The target is a phosphoadenosine phosphosulphate reductase domain-containing protein from Pseudomonadota.

Target sequence: MSAVSLSEAQLNDINGELRNSHPDDIIRWALSLQKKTIVTTNFGPFEAAILNMVAQQAPDMPVVCVDHGYNTDATYQFAQSITERLKLKVDYFTPKVTAKRRAVAMGGIPSIDDEAAHDAFTQEVKLEPFSRAMNTYQPEVWLTAIRKEQTPFRDSLDIVTVDPKTQVIKVAPLFYWTELDLEEYMYTNDLPNEEDYYDPTKVLKNRECGLHIGK

Starting minibinder: MSANSSLASLLLAFLMDEFADVDIDDEDYAIMKEYVDIVFNGDEPSPELRRAFNKLMARLWEEQQERRQ

Predicted complex (target, then binder):
């Protein structure tokens, strides 16, 4: 077993060294493994940072996105813009029943009070497309933009972790970065952010009409 | 869930990544982890846990949509 995977001691040593490294060097380390590698993104705030770092070092790396079909206009507009700018190789994994079809056939997103419908919704729009993406790519290394500030503290989380069952090496190059670090990186590299695509008139319309998502 | 059971172990990481721009506290994480651990072993969650997980997913979804406007 240890001949095929990283030991706990090796992981501790690697993470100890990588914590002092720039995310570009962490990505370079991940690429040095010469394993099948993907990056996943939801095209949310600050995602341009990891995508730029990947595009500069491995322009042919698949960028995998589970596109459930219910992202905001801003998210979809940002996704298109950053894909074109960075020449990303994006592969979208969508539900088998599209959002438009669900709206017509099922009344859209089910009420939380309809437990059976809501359970099916979660499985159909998020879990199944993710499983299909992982079966398609069968990655050995999985890059994400997750940061420590965004998750509850856990002893098993760090820049590099290994999934015990699949042996997938998960690498979070930005794990110890703050929002300020991200803002500085994106400003220095003149990168757009997903929030640049928000429509202020939609906020005003929602408030003026009393139409609020979740209010 | 009919997802490939050999990949179910990555589900927690996926959910944390999907909702990374929304605040997830320790109780939320515990619900996600318990649900995923049961599904990872190929078992069915109790009705109570399934309800808690689905309510959590709906809440995180709505919070994410609100933040991305």
């Amino acid at each position: 077993m240890s001949a095929v995977s990283l030991s706990e001691a090796q992981l501790n040593d690697i993470n100890g060294e990588l914590r002092n490294s720039h995310p570009d060097d962490i990505i370079r380390w991940a690429l040095s493994l010469q394993k099948k590698t993907i990056v996943t993104t939801n095209f949310g705030p600050f995602e341009a940072a990891i995508l730029n770092m990947v595009a500069q070092q491995a322009p042919d790396m698949p960028v995998v996105c589970v596109d459930h079909g219910y992202n905001t206009d801003a998210t979809y507009q940002f996704a298109q813009s950053i894909t074109e700018r960075l020449k990303l190789k994006v592969d979208y994994f969508t539900p088998k029943v599209t959002a438009k079809r669900r709206a017509v056939a099922m009344g859209g997103i089910p009420s939380i009070d309809d437990e059976a419908a809501h359970d099916a919704f979660t499985q159909e729009v998020k879990l199944e497309p993710f499983s299909r993406a992982m079966n398609t790519y069968q990655p050995e290394v999985w890059l994400t933009a997750i940061r420590k500030e965004q998750t509850p503290f856990r002893d098993s989380l760090d820049i590099v972790t290994v999934d015990p069952k699949t042996q997938v090496i998960k690498v979070a190059p930005l794990f110890y970065w703050t929002e300020l670090d991200l803002e500085e990186y994106m400003y220095t590299n003149d990168l757009p952010n997903e929030e640049d695509y928000y429509d202020p008139t939609k906020v005003l319309k929602n408030r003026e009409c009393g139409l609020h998502i979740g209010k | 869930m009919s997802a490939n059971s050999s990949l179910a172990s990555l589900l927690l990481a996926f959910l944390m990544d999907e909702f990374a721009d929304v605040d997830i506290d320790d109780e939320d994480y515990a619900i996600m982890k318990e649900y995923v651990d049961i599904v990872f072993n190929g078992d069915e969650p109790s009705p109570e846990l399934r309800r808690a997980f689905n309510k959590l997913m709906a809440r995180l979804w709505e919070e994410q949509q609100e933040r991305r406007q």

All structures and binding changes described here were predicted by computation, not measured.

## Candidate 1: positions 10 and 40

L10->Y + F40->I gave a predicted loss against the starting design. L10, in the binder's first helix, lay against target F130, W142, D163, T166 and V168. Tyrosine reached M134 but left D163, and may have been too bulky for this largely nonpolar site. Binder position 40, in the second helix, made no lasting target contact either way, though its substitution could have affected the fold.

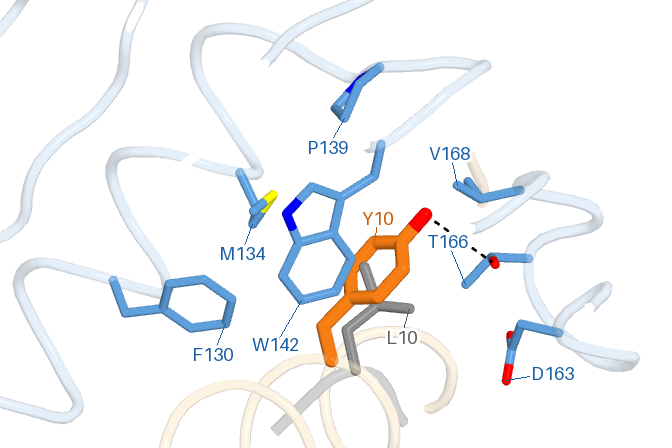
L10->Y near target F130, M134, W142 and V168, with the old side chain gray, the new one orange and target residues blue. The close-ups each come from a single predicted structure, whose polar contacts are dashed; a bond that most other predictions lack is treated as absent in the text.

## Candidate 2: position 13

A13->E produced a predicted gain and became the working design. In the first helix, alanine had touched only target W142. Glutamate kept that contact and formed salt bridges with target R154 and K170, probably supplying a charge partner that the short, neutral side chain could not.

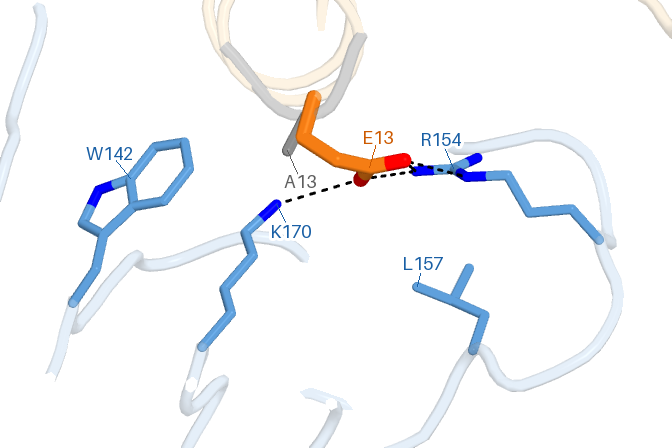
A13->E beside target W142, R154 and K170.

## Candidate 3: positions 24 and 51

I24->L + R51->I led to a predicted loss and was dropped. Binder loop residue I24 had rested on target P152, which leucine only grazed. In the third helix, isoleucine still touched target E115 but could not make arginine's salt bridge to it. Either substitution could have been responsible.

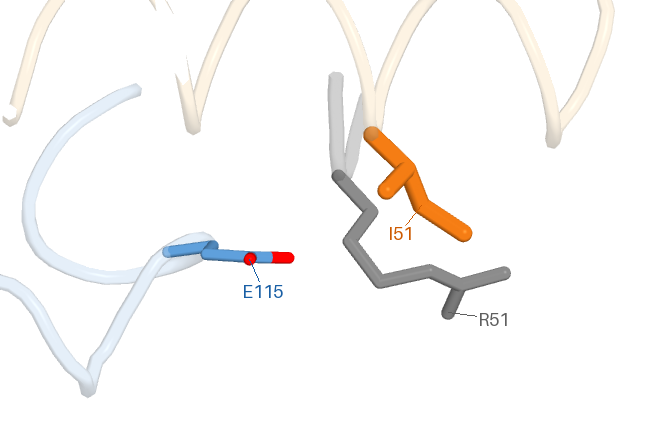
R51->I next to target E115.

## Candidate 4: position 29

The result for Y29->H was a predicted loss. Tyrosine in the binder's second helix had lain against target P152 and R154, whereas histidine met F153 instead. Salt bridges from binder E13 to target R154 and binder D17 to target K170 also disappeared, suggesting that the larger ring helped organize this charged patch. Y29 stayed.

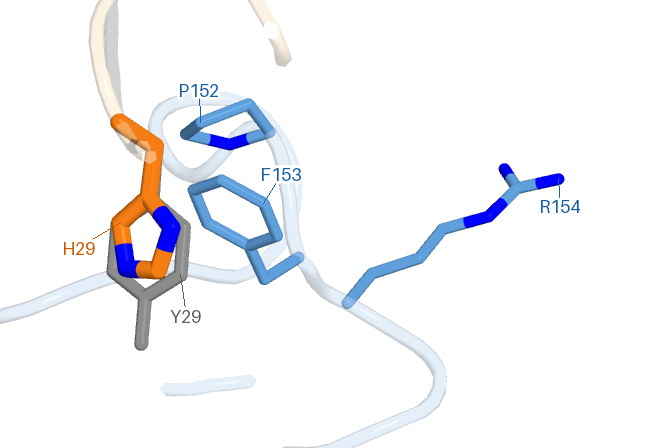
Y29->H with target P152, F153 and R154.

## Candidate 5: position 13

With E13->H, the model returned a predicted loss, so glutamate was retained. Histidine still touched target W142 and K170 but formed no salt bridge with R154 or K170. Together with the alanine comparison, this suggested that negative charge mattered here more than simply filling space.

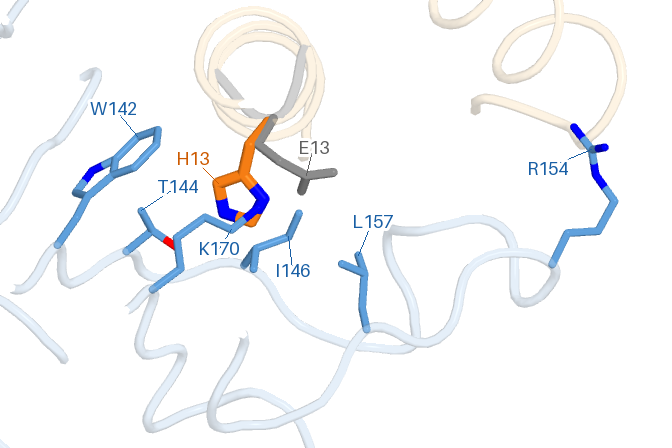
E13->H among target W142, R154 and K170.

## Candidate 6: positions 7 and 14

L7->H + F14->W came out as a predicted loss and was not kept. Both positions lay in the first helix. Leucine had only skimmed the target, while histidine packed against its M134 and hydrogen-bonded to N135. Tryptophan kept phenylalanine's contacts with target V66, K126 and F130 and added W142.

Elsewhere, binder E13 lost its salt bridge to target R154, and binder L15 left target L127. Those shifts may have outweighed the new contacts, but neither substitution could be blamed individually.

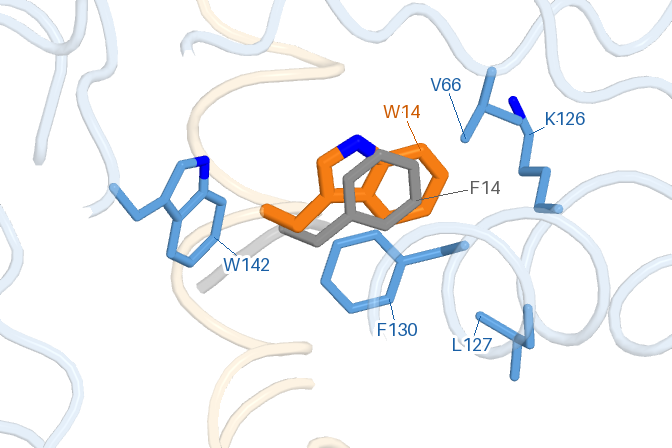
F14->W surrounded by target V66, K126, F130 and W142.

## Candidate 7: position 25

D25->Y left predicted binding about the same, and the working design stood. This binder loop position brushed target P152 as aspartate and F153 as tyrosine. Nearby binder residues traded contacts with P152 for contacts with F153 and R154, apparently an even exchange.

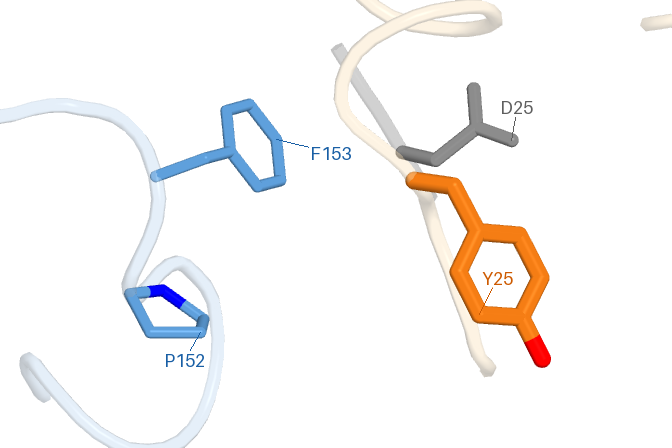
D25->Y near target P152 and F153.

## Candidate 8: position 17

A predicted loss followed D17->Y, which was discarded. Aspartate in the first helix had touched target T144 and paired with K170. Tyrosine spread across target T41, N42, T144, A145 and I146 and hydrogen-bonded to E47, but gave up the salt bridge. Binder E13 also lost its pairing with target R154, and binder E18 its backbone hydrogen bond to target N42. The broader packing seemingly could not repay the damage to this polar network.

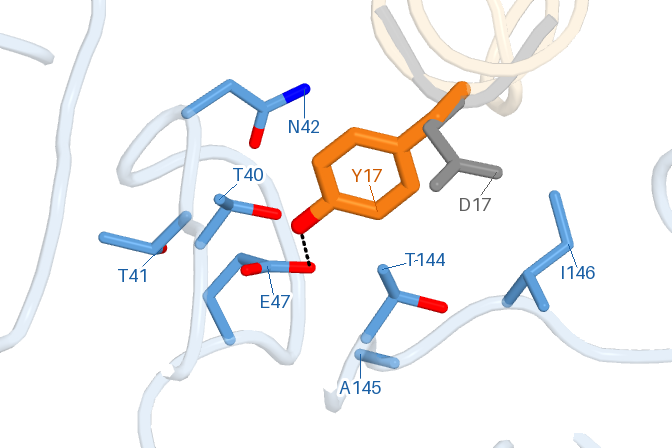
D17->Y with target N42, E47, T144 and I146.

## Candidate 9: positions 14 and 65

F14->Y + Q65->L registered a predicted loss and was set aside. Tyrosine touched the same target residues as phenylalanine, so its hydroxyl brought no evident benefit. In the third helix, glutamine had hydrogen-bonded to the backbone of target Y70, which leucine's side chain could not do, and it met target L211 instead. Binder E13 and D17 both lost their salt bridges to target K170, leaving several possible causes.

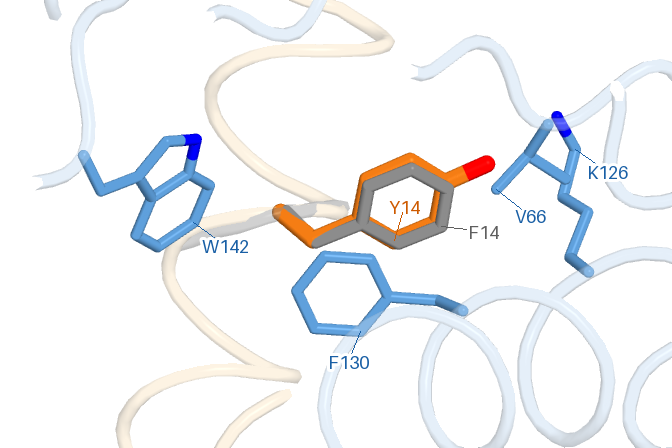
F14->Y against target V66, K126, F130 and W142.

## Candidate 10: positions 14 and 61

F14->W + W61->F yielded a predicted gain, and both entered the working design. W14 again extended the first helix's packing to target W142, and binder D17 gained a hydrogen bond to target T144. In the third helix, the smaller F61 kept target Y70 and I109 but relinquished H68, F121 and K126.

Both positions had bordered target K126, so enlarging one ring while shrinking the other may have improved their joint fit. That remained an inference, since neither substitution was tried alone and W14 had also appeared in a losing pair.

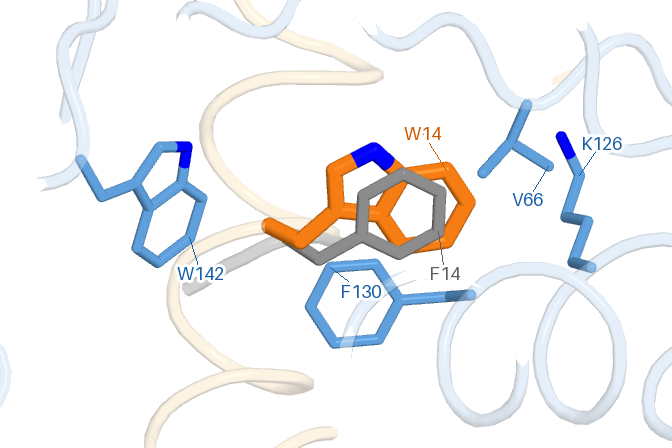
F14->W alongside target V66, K126, F130 and W142.

## Candidate 11: position 67

R67->Q made no appreciable predicted difference, so arginine remained. At the end of the binder's third helix, both residues made a backbone hydrogen bond to target Y198. A main-chain interaction can survive a side-chain swap, which plausibly explained the tolerance.

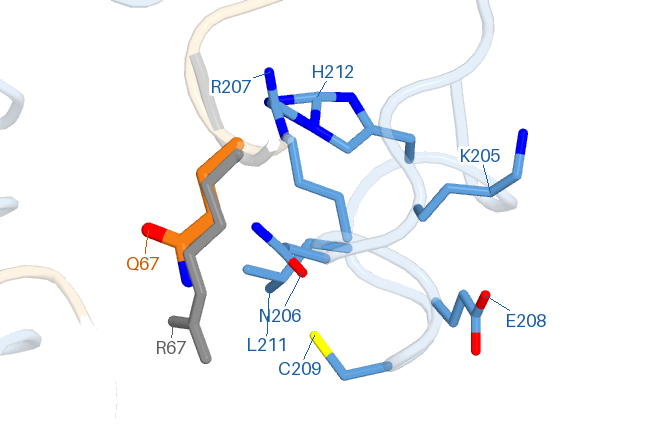
R67->Q near the target stretch from K205 to H212.

## Candidate 12: position 35

Y35->M resulted in a predicted loss and was not adopted. From the second helix, tyrosine had hydrogen-bonded to target D119 and Q123. Methionine, which lacks the hydroxyl, held no persistent target contact. Tyrosine's combination of reach and a polar tip appeared to suit this site.

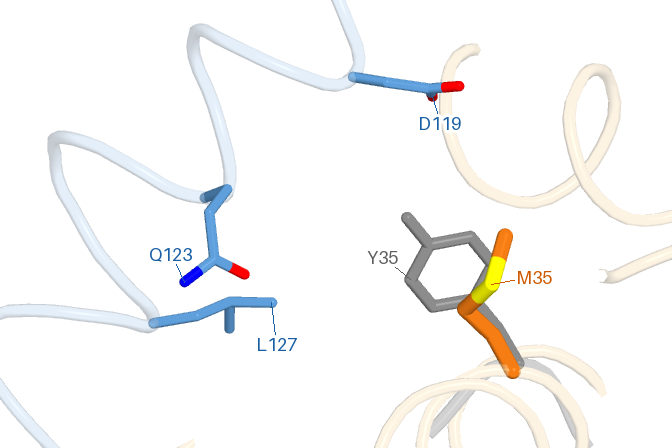
Y35->M with target D119, Q123 and L127.

## Candidate 13: position 54

N54->V brought a predicted gain and was carried forward. Asparagine in the third helix had hydrogen-bonded to the backbone of target E115 and touched H118 and D119. Valine gave up that bond but packed against all of these residues and I112. Binder Y35 and R50 also gained packing on target D119 and E115, respectively. A compact nonpolar group probably let the surfaces settle together more closely.

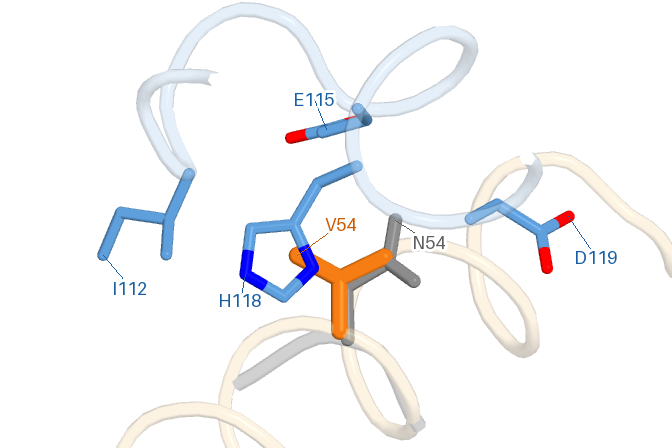
N54->V amid target I112, E115, H118 and D119.

## Candidate 14: positions 54 and 68

V54->M + R68->H caused a large predicted loss and was rejected. Methionine kept target I112 and H118 but left E115 and D119, and the packing just gained by binder Y35 and R50 vanished. In the binder's tail, histidine preserved arginine's contacts with target T75 and E194, added a hydrogen bond to E194, and exchanged Y198 for T72. The longer methionine may have fitted poorly, but the paired test could not assign the loss to it.

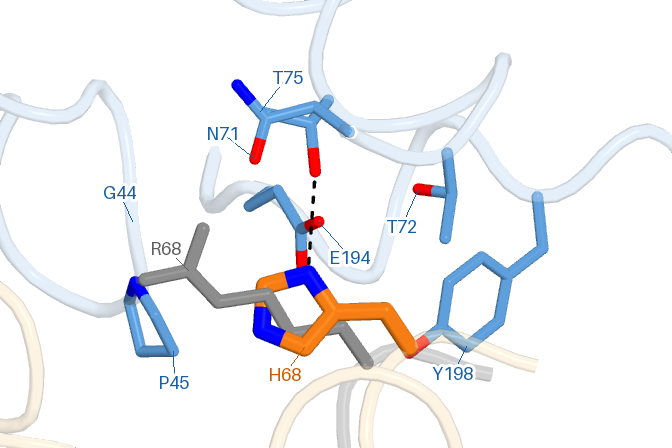
R68->H near target T72, T75, E194 and Y198.

## Candidate 15: position 25

Predicted binding was essentially unchanged by D25->S, and aspartate stayed. Both side chains made only glancing contact with target F153. As with tyrosine earlier, this binder loop position seemed too peripheral to matter much.

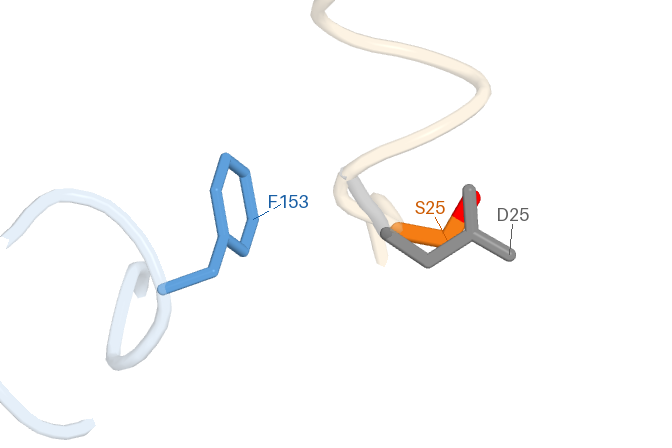
D25->S beside target F153.

## The resulting design

The best design was candidate 13, carrying A13->E + F14->W + N54->V + W61->F. It showed a large predicted gain over the start, with a confidently modelled interface.

Final sequence: MSANSSLASLLLEWLMDEFADVDIDDEDYAIMKEYVDIVFNGDEPSPELRRAFVKLMARLFEEQQERRQ

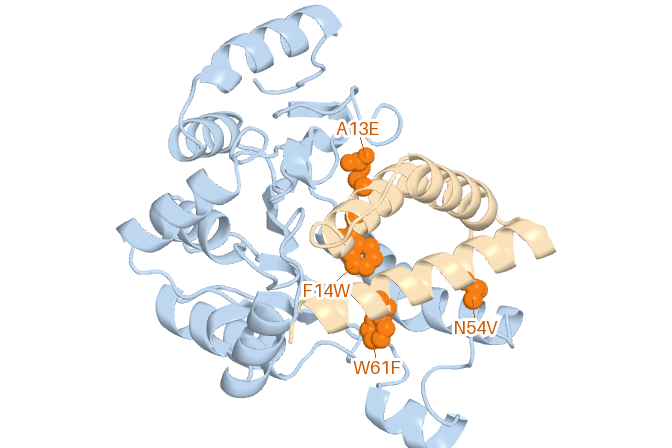
The final complex, with the target pale blue, the binder pale orange and side chains that differ from the start as orange spheres.

## What the predictions favor

Along the binder's first helix, the predictions favor nonpolar packing beside acidic side chains. L10, L11 and W14 covered the target surface formed by V66, L127, F130, W142 and V168. E13 and D17 complemented target R154 and K170, while E18 paired with target K126. The evidence for acids was clearest at binder positions 13 and 17, where histidine and tyrosine, respectively, gave predicted losses.

In the second helix, they favor tyrosine at 29, against target F153 and R154, and at 35, reaching target D119 and Q123. In the third, they favor compact, nonpolar valine at 54 and phenylalanine at 61, the latter supported only together with W14. Binder R51 and Q65 look worth keeping for their polar bonds to target E115 and Y70, although both were changed only in pairs.

Binder positions 25 and 67 tolerated the substitutions tried. The predictions argue against trading salt bridges for bulk or removing the hydrogen-bonding tip at 35 and, more tentatively, against larger side chains at 10 and 54.